# Side-chain preferences of a nanobody against a bacterial ferredoxin subunit

A phenylalanine on a strand of the target lies against the second binding loop (CDR2) of the starting nanobody, flanked by nonpolar residues and by loops carrying acidic side chains. The target is the ferredoxin subunit of a bacterial non-heme iron oxygenase. All structures and binding effects described here are predicted by computation, and none is measured in a laboratory.

Target sequence: MARFVKVADVGEVPPGTVKLVFVEGFPVALYNVEGQVYATDDTCTHDEASMSEGKLTGPVIKCYLHGAEYDVRTGKVLRMPAVAPLNTHAVKVEGKEIWVSLDGQGQGGGSL

Starting nanobody: EVQLVESGGGLVQAGGSLRLSCVASGIKELSPFMAWYRQPPGNERDWVATIYHKVLAYADSVKGRFTVSRDNAKNTLYLQMNSLEPEDTATYYCWDYKYEIWGQGTLVTVSS

Predicted structure:
């Protein structure tokens, strides 16, 4: 079973915004796309830039450094120079709380 | 070959302070995201602190007492631990996200 960690309240991530959170020490970006919250690794797969510093337009996050674009719902690359997709993470919203699971990968001792 | 070597652990009485060091070798500069974890005797490895670009993040149990920092000229990551409690007794490990490597650990024992 997946281990979920509380990372934020829903009010901390207004619609159309992205927020950096840490899940067991790992940086994760939370995206609010019209009331639905998605999560990916915060680190751009091209250049290690923080995705939470980028621009969110609908479901598309644009990396601020070289303009790579990804679909936050799937992690898929939408625009070069990125090649590898962002890892996505399970999100659940219970009441006013946002919870994220890294599928057991959050401790830094295993493969990522 | 990239290696991390922790030092600065030892025996300290509750209320005391220690500064841990993690020296990185085999690289020209520290990675922008590194972390400290700790493993209490007989327990799983727990997150302590992360430095991620300009952001510092801490586990709730150490917030206000521990400070992570770096000295890029010395390729060294630090963990300043103040107001130590017996529950802080653990082997402390440095982690580098980019290279996915751990140091060997340094033992901190806090006596009551």
């Amino acid at each position: 079973m997946a281990r979920f960690v509380k990372v934020a309240d829903v009010g901390e991530v207004p619609p159309g915004t992205v927020k950096l959170v840490f899940v067991e020490g790992f940086p994760v970006a939370l995206y609010n796309v019209e009331g639905q919250v998605y999560a990916t690794d915060d680190t751009c797969t091209h250049d290690e830039a923080s995705m939470s510093e980028g621009k969110l337009t609908g479901p598309v996050i644009k990396c601020y450094l070289h303009g790579a674009e990804y679909d936050v719902r799937t992690g898929k690359v939408l625009r070069m120079p990125a090649v590898a997709p962002l890892n996505t993470h399970a999100v659940k919203v219970e009441g006013k709380e946002i919870w994220v699971s890294l599928d057991g990968q959050g401790q830094g001792g295993g493969s990522l | 070959e990239v290696q991390l070597v922790e030092s600065g652990g030892g025996l300290v009485q509750a209320g005391g302070s220690l500064r841990l060091s993690c020296v990185a070798s085999g690289i020209k500069e520290l990675s922008p995201f590194m972390a400290w974890y700790r493993q209490p005797p007989g327990n799983e490895r727990d997150w302590v602190a992360t430095i991620y670009h300009k952001v510092l993040a801490y586990a709730d149990s150490v917030k206000g007492r521990f400070t992570v920092s770096r000295d890029n000229a010395k390729n060294t990551l630090y963990l300043q631990m103040n107001s130590l409690e017996p529950e802080d007794t653990a082997t402390y490990y440095c982690w580098d996200y980019k290279y996915e490597i751990w140091g060997q650990g340094t033992l901190v024992t806090v006596s009551s």

Numbering is sequential along each chain. The phenylalanine is target F22, initially contacted by binder T50, Y52, V55 and A57. Binder Y52 also reaches target L20, P27, D42, T43 and S50. Nearby, binder H53 hydrogen-bonds to the backbone of target E48, framework residues Y37 and W47 meet target E24, and Y97 of CDR3 rests on target F26. Each variant is built from the best design so far and compared with it.

## CDR1 and CDR2 around F22 and T43

Swapping F to I at position 33 and T to N at position 50 is expected to hurt binding greatly. I33 only grazes the target, as F33 does, and N50 retains the contact with target F22 and the hydrogen bond to the G25 backbone. Binder Y37 loses its bond to the target's E24 backbone, but these small differences hardly explain so large a drop.

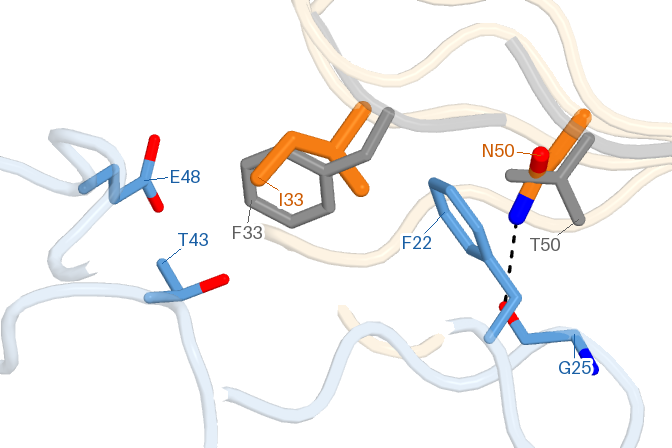
The swaps T to N at 50 and F to I at 33 near target F22, G25, T43 and E48, with old side chains gray, new ones orange and target residues blue. Each close-up shows one of several predicted models, with close polar atoms joined by dashes; the text counts only contacts that most of the models share.

A variant with P to H at position 32 and Y to L at position 52 is also expected to hurt greatly. It yields no reliable model of the complex. Leucine has neither the broad ring of Y52 nor the hydroxyl available for bonding to target D42 and T43, a plausible cause, although H32 may contribute.

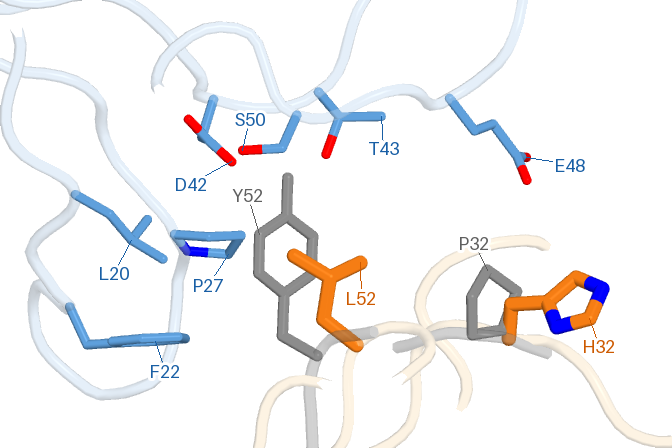
Y to L at 52 and P to H at 32, with target L20, F22, P27, D42, T43 and E48.

## CDR3 and CDR1 beside E48

Replacing K with R at position 98 and E with N at position 100 is expected to help. K98 merely brushes target E48, whereas R98 lies against it and forms a salt bridge. Position 100 makes no lasting contact either way, but removing its negative charge may suit this acidic site. The gain comes despite binder Y37 losing its bond to target E24 and T50 leaving target F22. Both swaps carry forward.

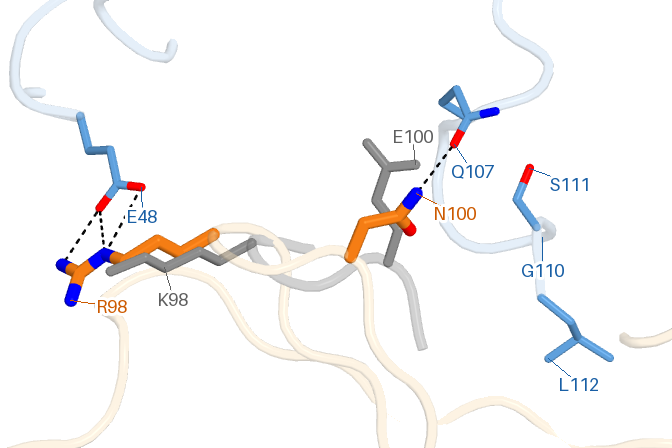
K to R at 98 and E to N at 100, with target E48 and the target's C-terminal residues.

The combination of P to L at position 32 and Y to V at position 97 is expected to hurt. L32 is as marginal to target E48 as the proline is. Y97, now resting on target T43, gives way to a valine with no stable contact, probably because it is too short. Contacts gained by binder Y37, T50 and H53 evidently do not compensate.

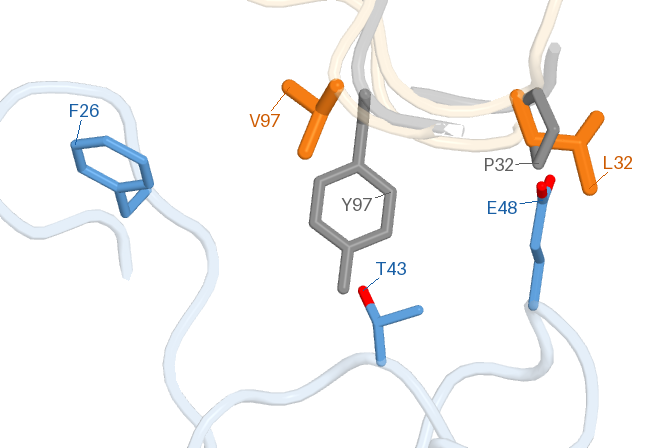
Y to V at 97 and P to L at 32, with target F26, T43 and E48.

With P to Q at position 32 and R to H at position 98, the swaps are expected to help. H98 stays against target E48, trading the salt bridge for a hydrogen bond, so a full positive charge seems unnecessary here. Q32 has no persistent contact, while binder H53 gains one with target A49. The contacts do not reveal which swap matters more, and both enter the best design so far.

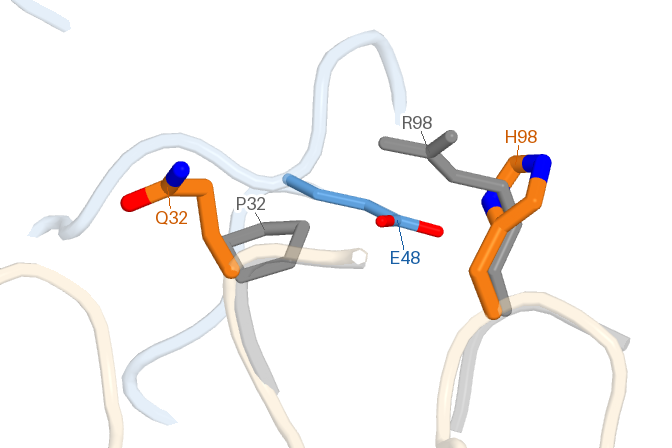
R to H at 98 and P to Q at 32, beside target E48.

## CDR2 between the strands and the E48 loop

Swapping H to F at position 53 and A to V at position 57 is expected to help. F53 gives up the histidine's bond to the target backbone and spreads across target E48, A49 and S50, suggesting that a nonpolar ring suits this loop. V57 keeps the contact with target F22 using a larger side chain. Binder Q32 now lies against target E48 and bonds to it through its own backbone, although Y52 and Y97 shed some contacts. This variant becomes the best design so far.

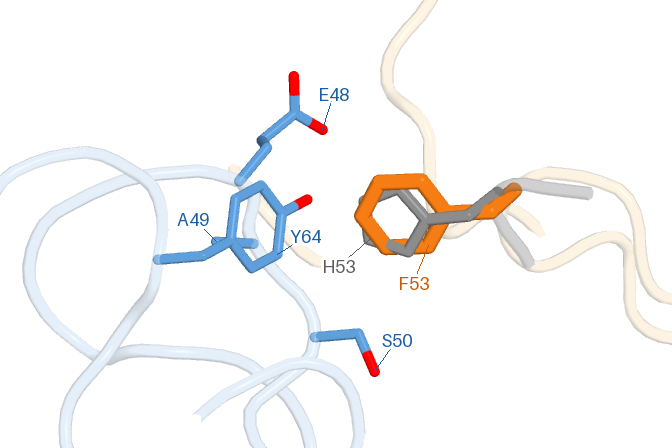
H to F at 53, with target E48, A49, S50 and Y64.

The pair Q to G at position 32 and V to D at position 57 is expected to hurt. G32 preserves the backbone bond to target E48 but has no side chain to lay against it. D57 still meets target F22 and adds a bond to the G25 backbone, yet it places a charge beside a nonpolar ring. Either cost could outweigh the new bond.

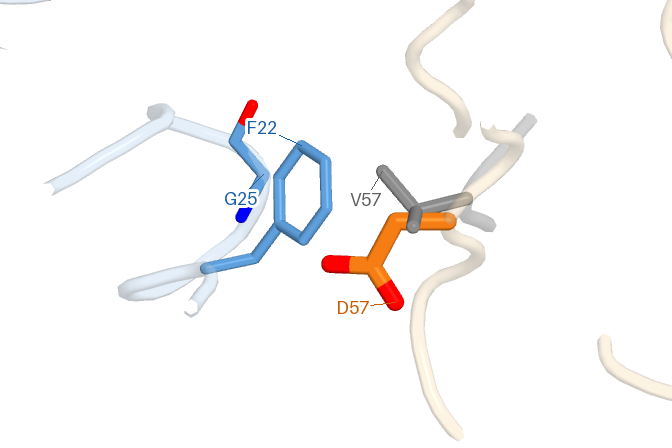
V to D at 57, with target F22 and G25.

For Y to F at position 52 with F to V at position 53, the change is expected to hurt severely. F52 maintains the tyrosine's packing and adds target S50, but without a hydroxyl it loses the hydrogen bonds to target D42 and T43. V53 only skims target E48. Adjacent polar and nonpolar contacts disappear together, so their shares of the loss cannot be separated.

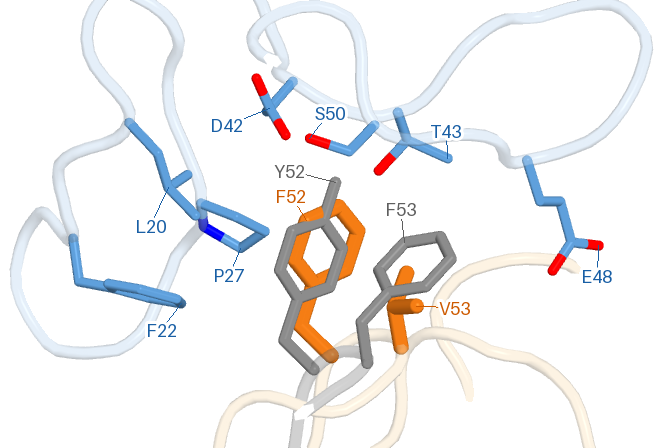
Y to F at 52 and F to V at 53, with target F22, P27, D42, T43, E48 and S50.

## The surface around F22, F26 and P27

Swapping S to P at position 31 and F to H at position 33 is expected to hurt. Position 31 remains peripheral. In the best design so far, F33 sits on target F26 and P27; H33 does likewise and adds hydrogen bonds to target T43 and E48. However, binder D96 comes close to the like-charged target E48, and T50 loses its packing against target G25. Those changes, or proline's rigidity, may offset the added bonds.

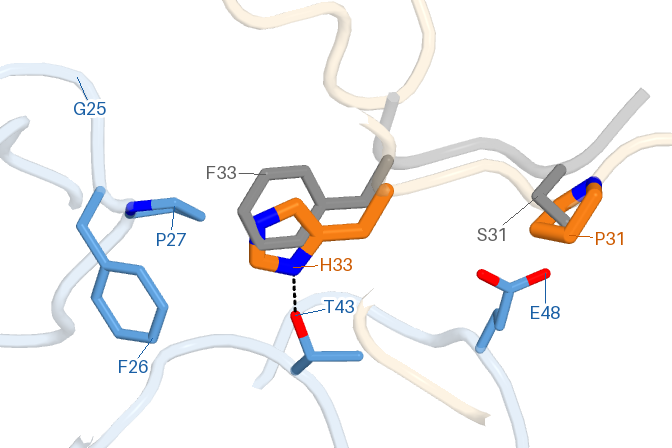
F to H at 33 and S to P at 31, with target F26, P27, T43 and E48.

Introducing Y to K at position 52 and Y to D at position 97 is expected to hurt greatly. The binder can no longer be placed on the target with confidence. Both tyrosines cover partly nonpolar surface, Y52 around target L20, F22 and P27, and Y97 at target F26 and T43. Charged side chains are probably poor substitutes there.

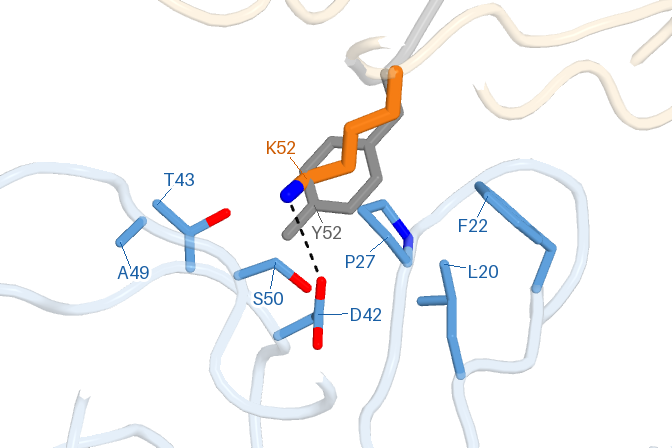
Y to K at 52, with target L20, F22, P27, D42 and T43.

A variant carrying F to E at position 33 and Y to F at position 97 is expected to hurt badly. E33 abandons target F26 and P27 and hydrogen-bonds to T43, bringing its negative charge near target E48. F97 keeps target F26 and exchanges T43 for P27. Repulsion and lost ring packing at position 33 offer a likely explanation, though the missing hydroxyl at 97 may also matter.

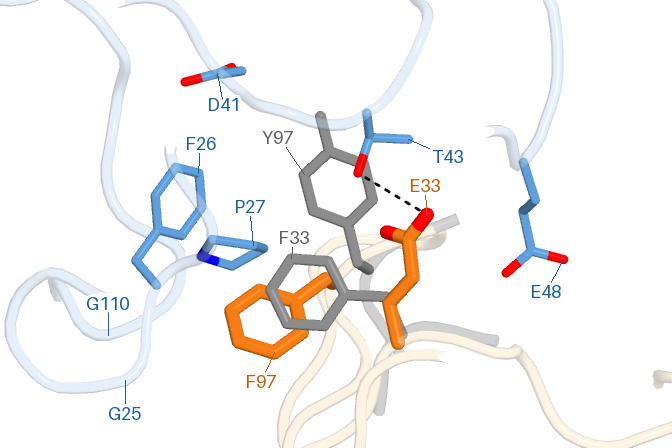
F to E at 33 and Y to F at 97, with target F26, P27, T43 and E48.

Together, S to Q at position 31 and V to M at position 55 are expected to leave binding essentially unchanged. Q31 makes fuller contact with target E48 than serine does, and M55 extends from target F22 to L20. The longer side chains appear tolerated but bring no net benefit, and neither is retained.

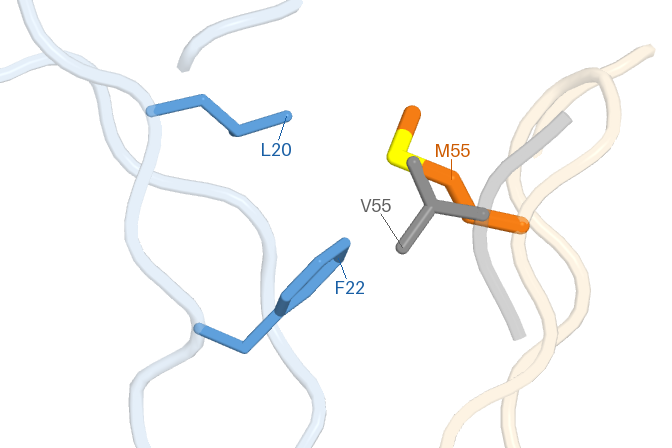
V to M at 55, with target L20 and F22.

Swapping F to L at position 33 and V to G at position 57 is expected to hurt. L33 holds target P27 but loses F26, and G57 scarcely reaches target F22. Binder W47 and T50 pick up contact with that ring, while Q32 leaves target E48. The smaller residues presumably fill the interface less well.

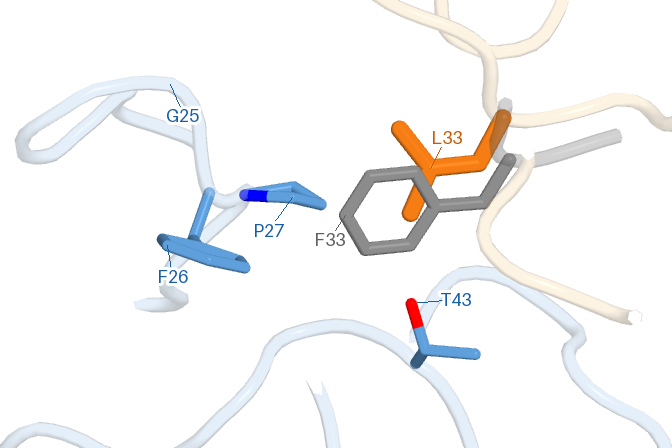
F to L at 33, with target G25, F26, P27 and T43.

## Positions 31 and 53 at the E48 loop

The swaps S to G at position 31 and F to L at position 53 are expected to hurt. Position 31 touches target E48 only lightly with either residue. L53 just grazes target E48 and S50, suggesting that a branched nonpolar chain cannot reproduce the flat ring's coverage.

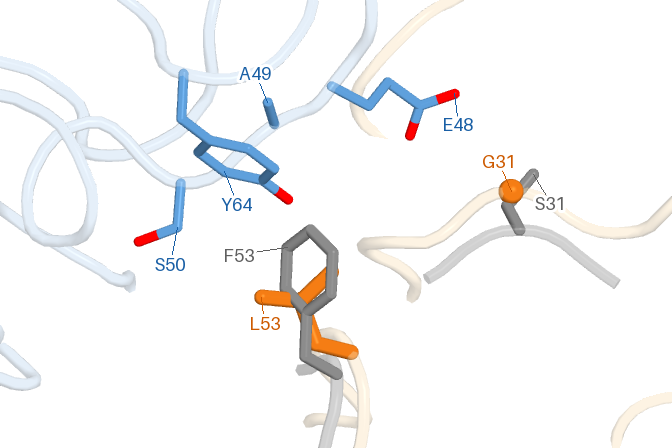
F to L at 53 and S to G at 31, with target E48, A49, S50 and Y64.

Pairing S to P at position 31 with F to Y at position 53 is expected to hurt too. Y53 bonds to the target's E48 backbone but loses the packing along E48, A49 and S50. P31 has no steady contact, and binder Q32 disengages from target E48, although H98 gains a bond to it. The added hydroxyl may reposition the ring, or proline may disturb CDR1.

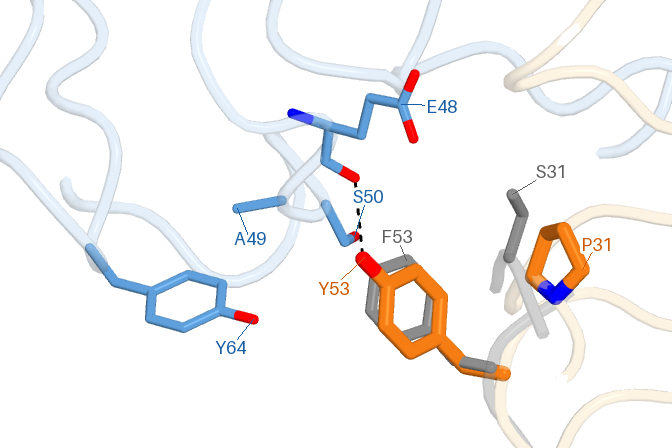
F to Y at 53 and S to P at 31, with target E48, A49, S50 and Y64.

With S to R at position 31 and F to I at position 53, the variant is expected to hurt binding. R31 turns a glancing contact with target E48 into packing and a salt bridge, but I53 makes only faint contact with target E48 and S50. The charge pair apparently cannot make up for the missing ring.

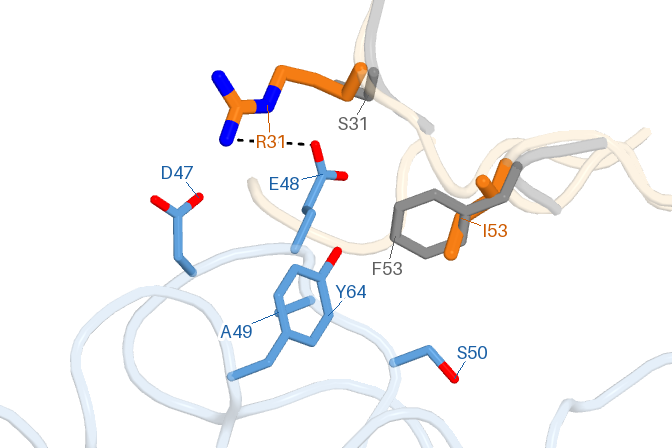
F to I at 53 and S to R at 31, with target D47, E48, A49 and S50.

## What the target wants from a binder

The best design overall carries Q32, F53, V57, H98 and N100. It is predicted to bind far better than the start, with a confidently modelled interface.

Final nanobody: EVQLVESGGGLVQAGGSLRLSCVASGIKELSQFMAWYRQPPGNERDWVATIYFKVLVYADSVKGRFTVSRDNAKNTLYLQMNSLEPEDTATYYCWDYHYNIWGQGTLVTVSS

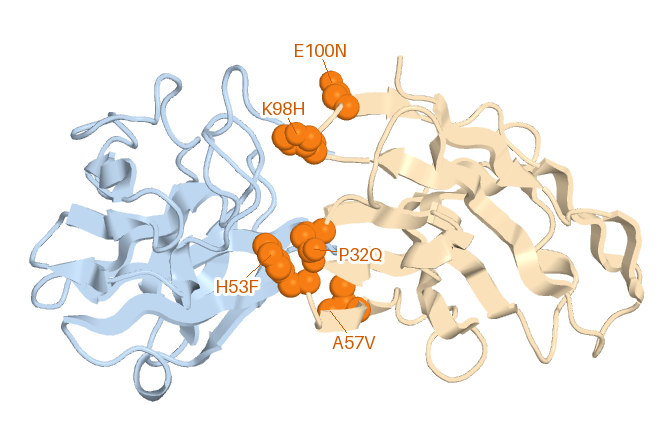
The final complex, with the target pale blue, the binder pale orange and side chains that differ from the start as orange spheres.

The predictions favor tyrosine at binder position 52, which combines packing on target L20, F22 and P27 with hydrogen bonds to D42 and T43. Every variant replacing it fares far worse. They also favor phenylalanine at 53 along target E48 to S50, phenylalanine at 33 on target F26 and P27, and tyrosine at 97 on target F26 and T43.

Around these rings, the predictions favor nonpolar side chains at 55 and 57 against target F22, with binder W47 and T50 beside target G25. Q32 suits target E48. H98 and N100 are retained, though neither is a steady contact in the final model. Because the swaps come in pairs, each individual preference remains an inference.

The changes to avoid are those that remove these rings, strip the hydroxyl from Y52, or put acidic side chains near target E48 or against the nonpolar patch. In these predictions, an extra hydrogen bond or salt bridge does not by itself ensure a better binder.